Tuning a minibinder against a Chordopoxvirus fusion protein

The target is annotated as a Chordopoxvirus fusion protein from Chloroflexota, and the sequence used may be one domain of it. The binder is a helical protein of 92 residues. All structures and binding effects described here are computer predictions, not laboratory measurements.

Target: MERSGVTAEMYQTITAIVEDKLRDIRVTRESFDRLTEAQARSEERLGRVEQALEKLVHIQSHLAKEVGALSTTIGFGLEDVAKVVLPGYLERHFNISLKKELERRFFSLDGRELEVNLYGEGKRNGKKVTIIGEAKSRIYDREVRRFVRQISPLLPHISGDVIKVMFGFLIHPSAEKPAQEAEIILIASYQR

Starting binder: SDLIEEVKAMTIEEFVEYVAELIREIFEDPDDAQEIIEVAKETAENATEEMKKKGGPLSPELKLLVKLIILEVTLDAIYFMLEKVARRARRQ

Modelled complex:
């Protein structure tokens, strides 16, 4: 109990559960067996943590199915979801602070109009960054390549770092390689 | 199940408080829990505001969407905080 090493291992175990997408409670129990000196107290607390996380994931999974079935009926777009979700995600995972809400923005380039569905400006470590993003229900390699083609004419006209993001309900494994190659961050909302 | 029906019957405010109670179960340090609870509350406000721009009062269907958004953002924030707490505990 007084040894913080036992506490640290317990929190590392909880982190591993979350990283594993909370799908295998038995893995959690096996990890706890390594913490034998405080096992009785830690097992009860881990059990409560597991139950709380399981409830949240259970609710999320069911609501995602229901909302997915309703999304076209209620006229609510993925861009609207992305505008609420992405700012916190970018701050937590990339230390990016947006100056204002992400917005749809049009650019005129060489007599063509280019539309960016999710545009924003912010800072990371005191330096200007520009967010260029798109929301798609399903993201396969085709969607990634299309996004790259669509934004390529814009990139030379942006000063500072550009953060490219694709947000979707489903990210198919085929999207991962082209996204990595193009330095596109893939973010799944309802996938699990 | 009974839990899903209970959640669907909650107001947005009741749902945020339900999620807040679960967050308090997850995090031993009440300051860590409160940080995530504030994320959940801010998300609820922002999502509700965004949905109301589309057509006024929230329909039951849009309330489900707001609850889902709260969960998506909150679960991501929980994951990130758990990693942060684990790193702090390893620094002896």
């Amino acid at each position: 109990m007084e040894r913080s090493g036992v506490t640290a291992e317990m929190y590392q175990t909880i982190t591993a559960i979350v990283e594993d997408k909370l799908r295998d409670i038995r893995v959690t129990r096996e990890s706890f067996d390594r913490l034998t000196e405080a096992q009785a107290r830690s097992e009860e607390r881990l059990g409560r943590v597991e139950q709380a996380l399981e409830k949240l994931v259970h609710i999320q999974s069911h609501l995602a199915k229901e909302v997915g079935a309703l999304s076209t009926t209620i006229g609510f777009g993925l861009e609207d979801v992305a505008k609420v979700v992405l700012p916190g995600y970018l701050e937590r995972h990339f230390n990016i602070s947006l100056k204002k809400e992400l917005e749809r923005r049009f650019f005129s380039l060489d007599g063509r109009e280019l539309e960016v569905n999710l545009y924003g400006e912010g800072k990371r470590n005191g330096k200007k960054v520009t967010i260029i993003g798109e929301a798609k229900s399903r993201i396969y390699d085709r969607e990634v390549r299309r996004f790259v083609r669509q934004i390529s004419p814009l990139l030379p006209h942006i000063s500072g770092d550009v953060i490219k993001v694709m947000f979707g309900f489903l990210i198919h494994p085929s999207a991962e390689k082209p996204a990595q190659e193009a330095e596109i961050i893939l973010i799944a909302s309802y996938q699990r | 199940s009974d839990l899903i029906e209970e959640v669907k019957a909650m107001t947005i405010e009741e749902f945020v408080e339900y999620v807040a109670e679960l967050i308090r179960e997850i995090f031993e340090d009440p300051d860590d829990a409160q940080e995530i609870i504030e994320v959940a509350k801010e998300t609820a406000e922002n999502a509700t505001e965004e949905m109301k721009k589309k057509g006024g009062p929230l329909s039951p269907e849009l309330k489900l969407l707001v609850k889902l958004i709260i969960l998506e953002v909150t679960l991501d924030a929980i994951y990130f905080m758990l990693e942060k707490v684990a790193r702090r505990a390893r620094r002896q």

The site is mostly helical. Binder helices 1 and 2 lie along target R45 to E66, helix 3 faces the region around target D80, V84 and E101, and helix 4 touches both areas. Each round mutates the template, meaning the best design so far, and is compared with it.

Round 1. The mutations are K8E, E50Q, V73E and Q92L. Binder K8 pairs with target E66, E50 sits near the like charges of target D80 and E101, V73 touches target V85, and Q92 has no lasting partner. Relative to the template, the predicted interaction is neither stronger nor weaker, so nothing is kept. Q50 removes a like-charge pairing and E73 forms a salt bridge with target R92, but E8 now faces acidic target E66, and binder K53 loses its bridge to target E101. Gains and losses may cancel.

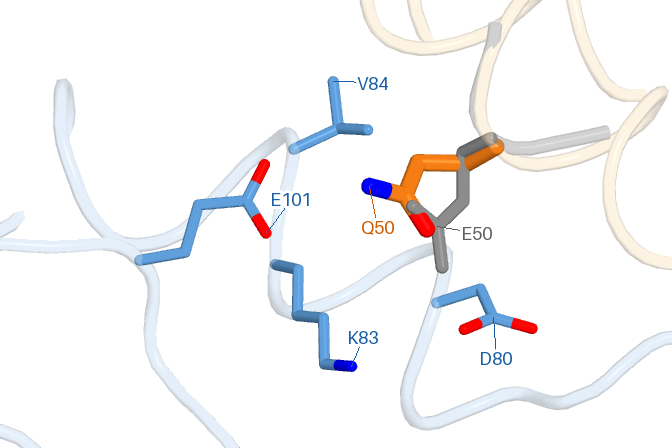
E50Q beside target D80, K83, V84 and E101, with the old side chain gray, the new one orange and target residues blue. Dashes in these pictures mark polar contacts in a single prediction; some don't hold up in repeat predictions, and the text doesn't count them.

Round 2. Next come Y18Q, M51W, K67Y and V73W. Binder Y18 grazes target K55 and I59, K67 grazes target L63, and M51 and V73 rest on target F76 and V85, respectively. After these mutations, the binder is expected to lose affinity, and the template stands. W51 trades target F76 for V81, while W73 spreads onto target Y89 and R92. Binder D76 loses its hydrogen bond to target H93, so the added bulk may be displacing useful neighbors.

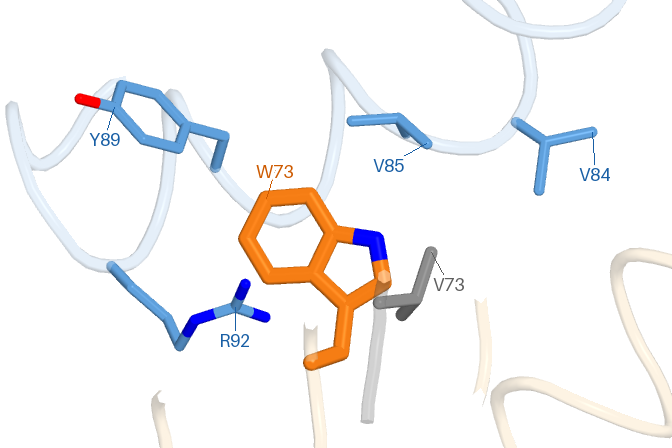
V73W with target V84, V85, Y89 and R92.

Round 3. This round combines K53R, E72I, L75R and E83G. Binder K53 bridges to target E101, E72 hydrogen-bonds to target Q60, L75 lies against target L56, V57 and Q60, and E83 has no stable contact. On a quick computed pass, the set seems to help binding, and it becomes the template. R53 keeps the bridge, I72 settles on target V85, and R75 takes over hydrogen bonding to target Q60. Replacing a partly enclosed acid with a hydrophobic side chain while still satisfying Q60 is a plausible benefit, though no mutation is isolated.

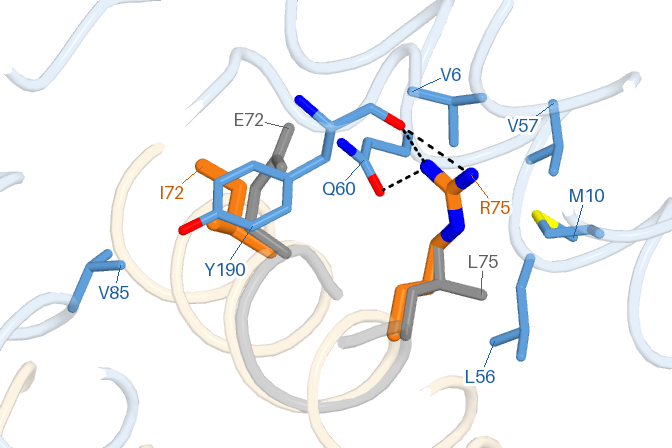
L75R and E72I with target L56, V57, Q60, V85 and Y190.

Round 4. The mutations are E28K, L64M and F80H. Binder E28 pairs with target K21, L64 brushes target L63, E66 and V67, and F80 lies on target R92 and H93. In the model, this trio seems inconsequential for binding and is set aside. K28 touches target R45, M64 fits more closely against target L63 and E66, and H80 retains target R92. These positions appear to allow some variety.

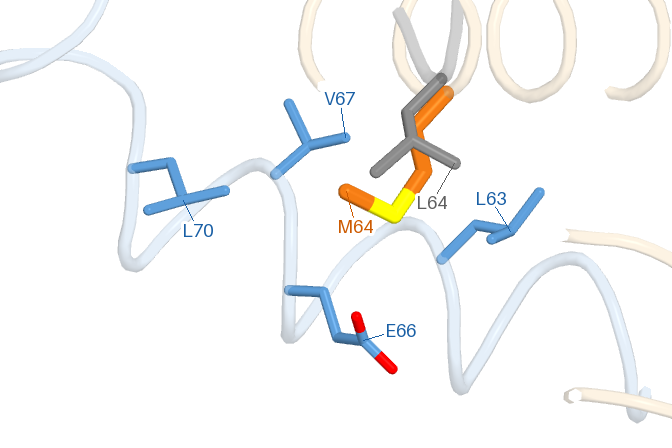
L64M with target L63, E66, V67 and L70.

Round 5. Here L65I accompanies I72K. Binder L65 contacts target F76 and V81, and I72 contacts target V85. Introduce the pair and what you get is a predicted decline in binding, so both are dropped. I65 exchanges target V81 for V67. K72 leaves target V85 and hydrogen-bonds to the backbone of target A188, which may be poor compensation for putting a charge in hydrophobic surroundings.

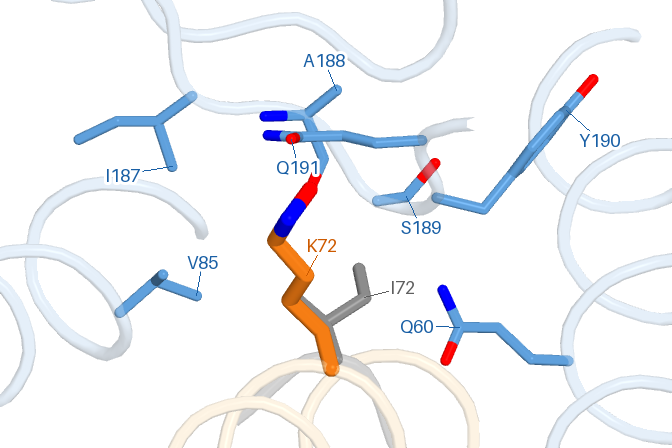
I72K with target V85, A188, S189 and Y190.

Round 6. The set is K8F, F15V, E28G and L64I. Binder K8 and E28 form salt bridges with target E66 and K21, respectively, while F15 lightly touches target I59 and L64 skims target L63, E66 and V67. The computed verdict is no real change, and the template stays. F8 lies on target L63 and E66, I64 touches target E66, and V15 and G28 have no steady partners. Either the two bridges matter little or new packing offsets their loss.

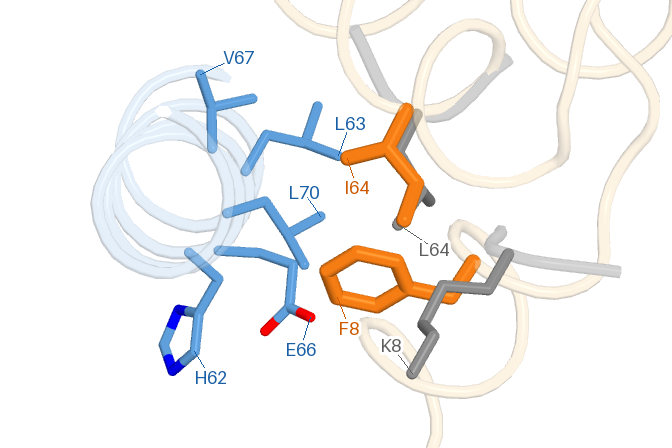
K8F and L64I with target H62, L63, E66 and V67.

Round 7. E50Y is paired with L65Y. Binder E50 touches target V84 near acidic D80 and E101, and L65 rests on target F76 and V81. Relative to the template, the modelled interaction is stronger, and both are carried forward. Y50 hydrogen-bonds to target D80 and lies across K83, V84 and E101. Y65 covers target V67, L70, I74, F76 and V81 and bonds to the backbone of S71 and F76. Each ring plausibly fills more surface while its hydroxyl finds a partner, but their shares cannot be separated.

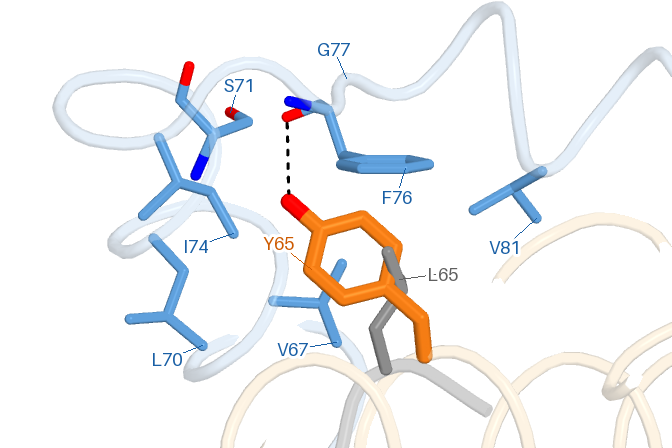
L65Y with target V67, L70, S71, I74, F76 and V81.

Round 8. The mutations are S1N, I69Y and A89S. Binder I69 sits against target V81 and V84, while S1 and A89 only brush target H58 and Y11, respectively. After these mutations, a large loss in affinity is predicted, and none is kept. Y69 touches the same valines, N1 and S89 have no steady partners, and binder Y65 loses its backbone bond to target F76. Crowding by the ring at 69 is possible, but the contacts hardly explain so large a drop.

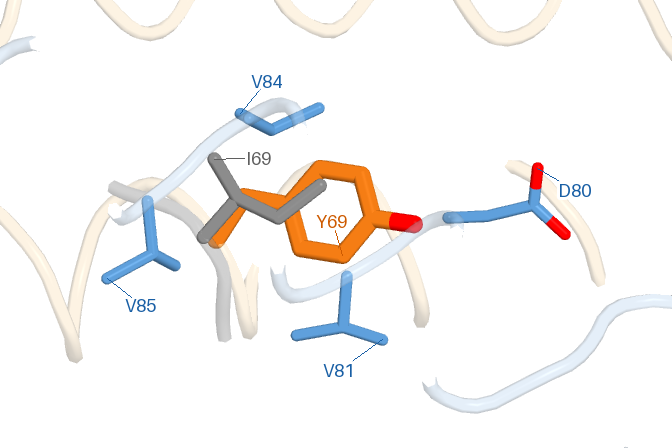
I69Y with target D80, V81, V84 and V85.

Round 9. This round tests K8F, L22D and Y65F. Binder K8 pairs with target E66, L22 touches target A52, K55 and L56, and Y65 combines broad packing with bonds to the target backbone. At first look, the prediction seems binding-neutral, leaving the template unchanged. F8 again meets target L63 and E66, and D22 bridges to target K55. F65 covers much the same patch without hydrogen bonds, suggesting that the ring matters more than the hydroxyl, unless the other mutations mask a cost.

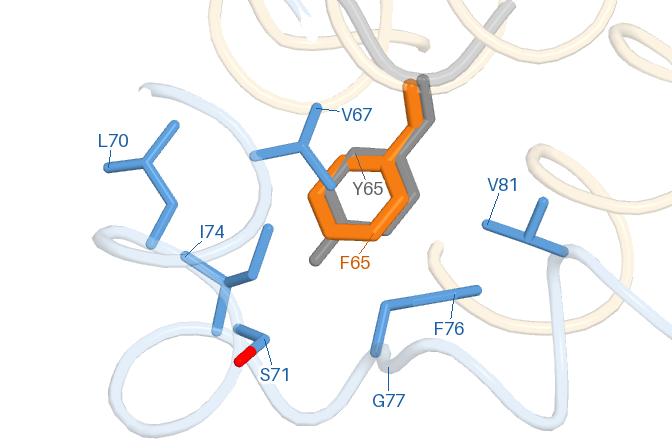
Y65F with target V67, S71, I74, F76, G77 and V81.

Round 10. M51V comes with K54W, at two binder positions that both touch target F76. Placed in the template, the pair seems to make no difference to computed binding and is not adopted. V51 and W54 both keep that contact, and W54 adds target G75. Extra aromatic surface beside this target loop apparently offers little.

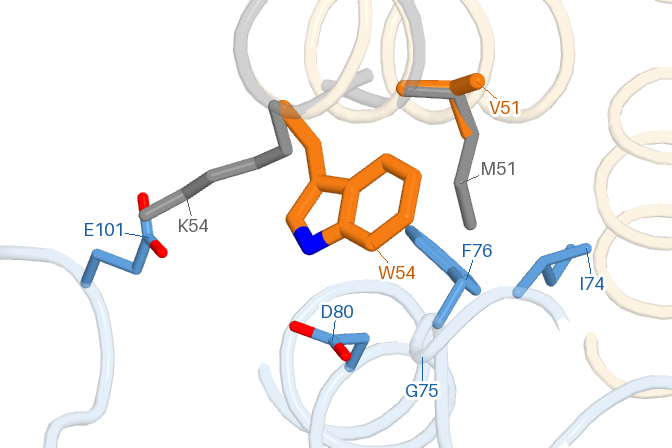
K54W and M51V with target I74, G75 and F76.

Round 11. The mutations are Y50R and L71M. Binder Y50 hydrogen-bonds to target D80 and covers K83, V84 and E101, while L71 touches target I59 and Q60. Introduce both and predicted binding declines, so the template holds. M71 additionally reaches target L56. R50 forms salt bridges with target D80 and E101 but also approaches positively charged target K83. This mixed-charge patch may prefer a neutral ring, though M71 could contribute to the loss.

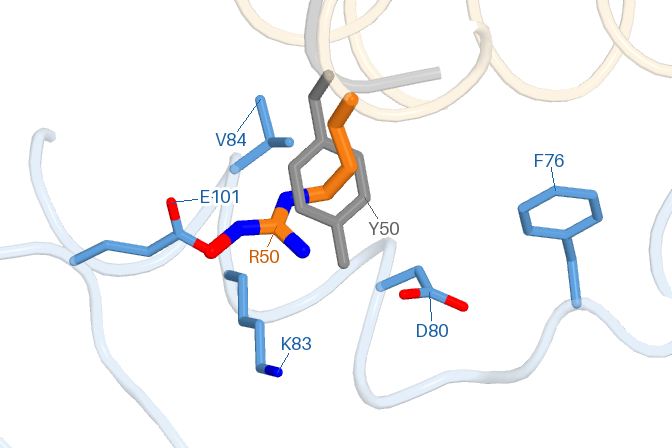
Y50R with target D80, K83, V84 and E101.

Round 12. Y65L, I72F and R75L go in together. Binder Y65 spans the patch around target F76, I72 touches target V85, F167 and S189, and R75 lies on target Q60. The model's verdict is detrimental, and the variant is discarded. F72 adds target F169 and A188, and L75 regains target L56 and V57, yet L65 only grazes its patch. Losing the ring at 65 may outweigh the new contacts, consistent with rounds 7 and 9.

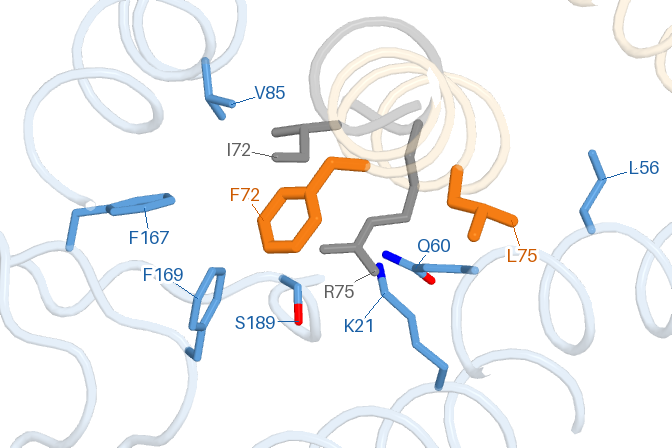
I72F and R75L with target L56, Q60, V85, F167 and F169.

Round 13. The set is A47R, R53I, I72W and F80E. Binder A47 skims target V84, R53 bridges to target E101, I72 sits among target V85, F167 and S189, and F80 covers target R92 and H93. Relative to the template, the predicted interaction is far weaker, and all four are dropped. R47 presses on target V84 and W72 adds target Q60 and F169, but I53 and E80 lose their partners. Those losses, perhaps with crowding at 72, could explain the result.

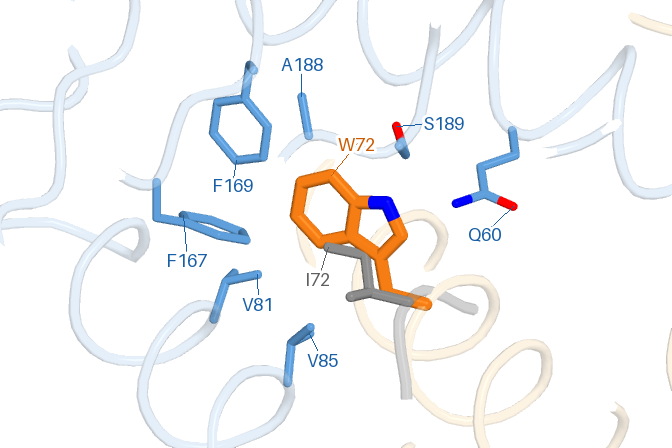
I72W with target Q60, V85, F167, F169 and S189.

Round 14. The mutations are M51V, V73A and Y79R. Binder M51 touches target F76, V73 touches target V85, and Y79 just reaches target V18. After these mutations, the binder shows a predicted gain in affinity and becomes the template. V51 and A73 keep their partners with less bulk, R79 hydrogen-bonds to the backbone of target Q191, and binder Y65 shifts its backbone bonding toward target G77. Since M51V appeared in a neutral pair in round 10, the new bond or a closer fit at 73 seems the likelier cause.

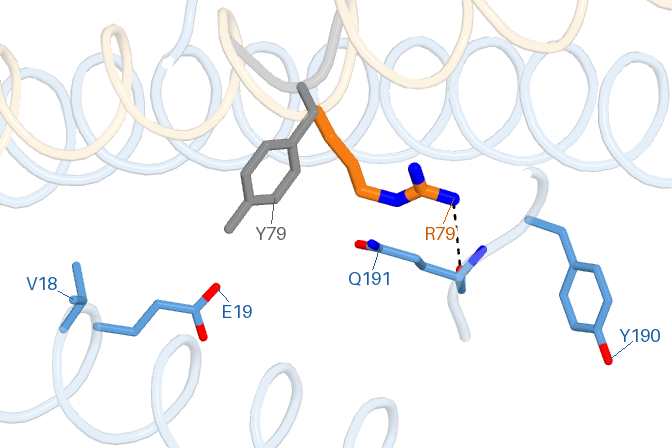
Y79R with target V18, E19, Y190 and Q191.

Round 15. Next are I26M, R53H and A73K. Binder I26 rests on target A52 and L53, R53 pairs with target E101, and A73 touches target V85. A quick computed pass suggests that these hurt binding badly, so the template remains. M26 extends to target V49 and L56, H53 loses the bridge, and K73 stays on target V85. The lost bridge may matter, as may a positive charge near target R92, where glutamate found a partner in round 1.

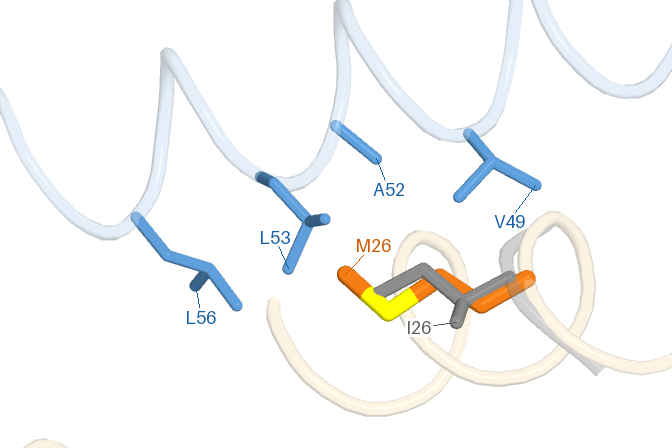
I26M with target V49, A52, L53 and L56, the old binder overlaid on the new pose.

Round 16. This round combines T43M, Y50K and A77Y. Binder T43 brushes target V84, Y50 covers target F76, D80, K83 and V84, and A77 touches target R92. In the template, these seem strongly unfavorable to modelled binding and are not retained. M43 and Y77 find no new partners. K50 bridges to target E101 but keeps only target V84 from the ring's footprint. As in round 11, a salt bridge appears to be a poor substitute for this tyrosine.

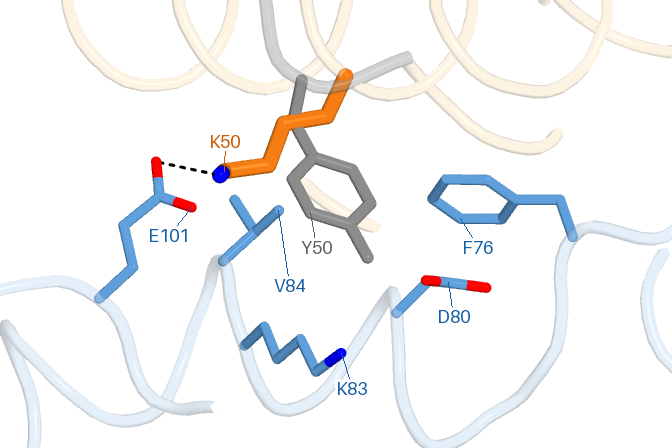
Y50K with target F76, D80, K83, V84 and E101.

Round 17. The mutations are I26M, E28L, I72S and D76L. Binder I26 touches target A52 and L53, E28 pairs with target R45, and I72 contacts target V85 and S189. Binder D76 bridges to target R92 and hydrogen-bonds to H93. Introduce all four and the result is a steep predicted decline, so none is kept. M26 adds target L56, L28 loses its bridge, and S72 makes only glancing contacts. L76 touches target Y89, I187 and S189, while binder A77 and F80 leave target R92. Losing both a polar anchor and hydrophobic filling probably unseats this part of helix 4.

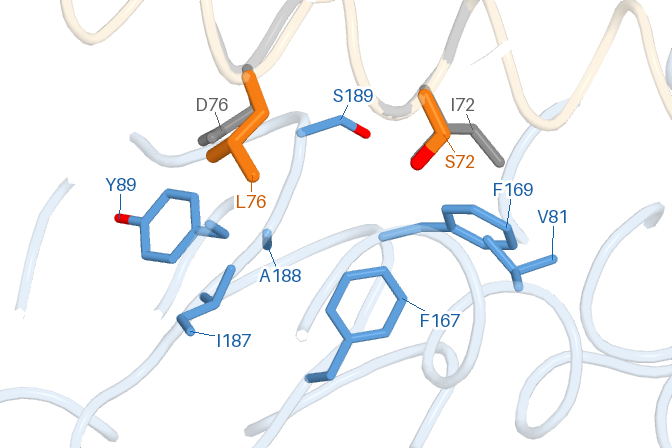
D76L and I72S with target Y89, F167, I187 and S189, the old binder overlaid on the new pose.

The best design is the template from round 14, carrying E50Y, M51V, K53R, L65Y, I72I's parent mutation E72I, V73A, L75R, Y79R and E83G. Its predicted binding is far better than that of the starting binder, and its modelled interface is confident.

Final binder: SDLIEEVKAMTIEEFVEYVAELIREIFEDPDDAQEIIEVAKETAENATEYVKRKGGPLSPELKLYVKLIILIATRDAIRFMLGKVARRARRQ

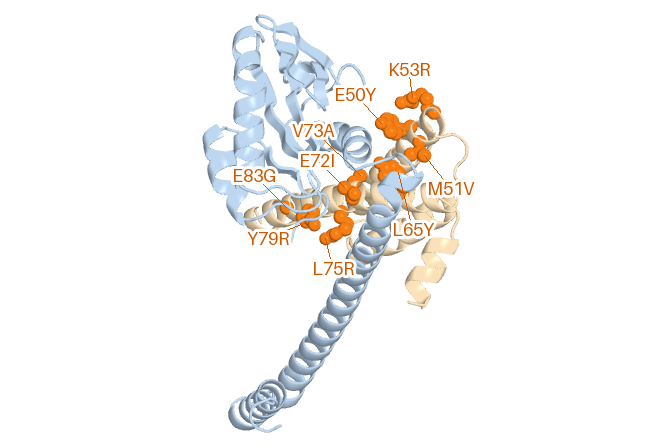
The final complex, with the target pale blue, the binder pale orange and side chains that differ from the start as orange spheres.

The predictions favor a binder anchored by helices 3 and 4, although every mutation was tested alongside others. Binder position 50 does best with tyrosine across target D80, K83 and V84, and position 65 with an aromatic ring in the hydrophobic patch around target F76. Toward target V81, V84 and V85, the preferred side chains are isoleucine at 69 and 72 and alanine at 73. The favored polar contacts join binder R53 to target E101, R75 to target Q60, D76 to target R92 and H93, and R79 to the backbone of target Q191. Hydrophobic residues on helices 1 and 2 cover target A52 to I59, while binder positions 8 and 64 appear tolerant.

The predictions argue against positive charge at binder 50, lysine or serine at 72, lysine at 73, large rings at 69, 72 or 73, and giving up R53 or D76. Added contacts often accompany weaker predicted binding, so fit appears to matter more than bulk.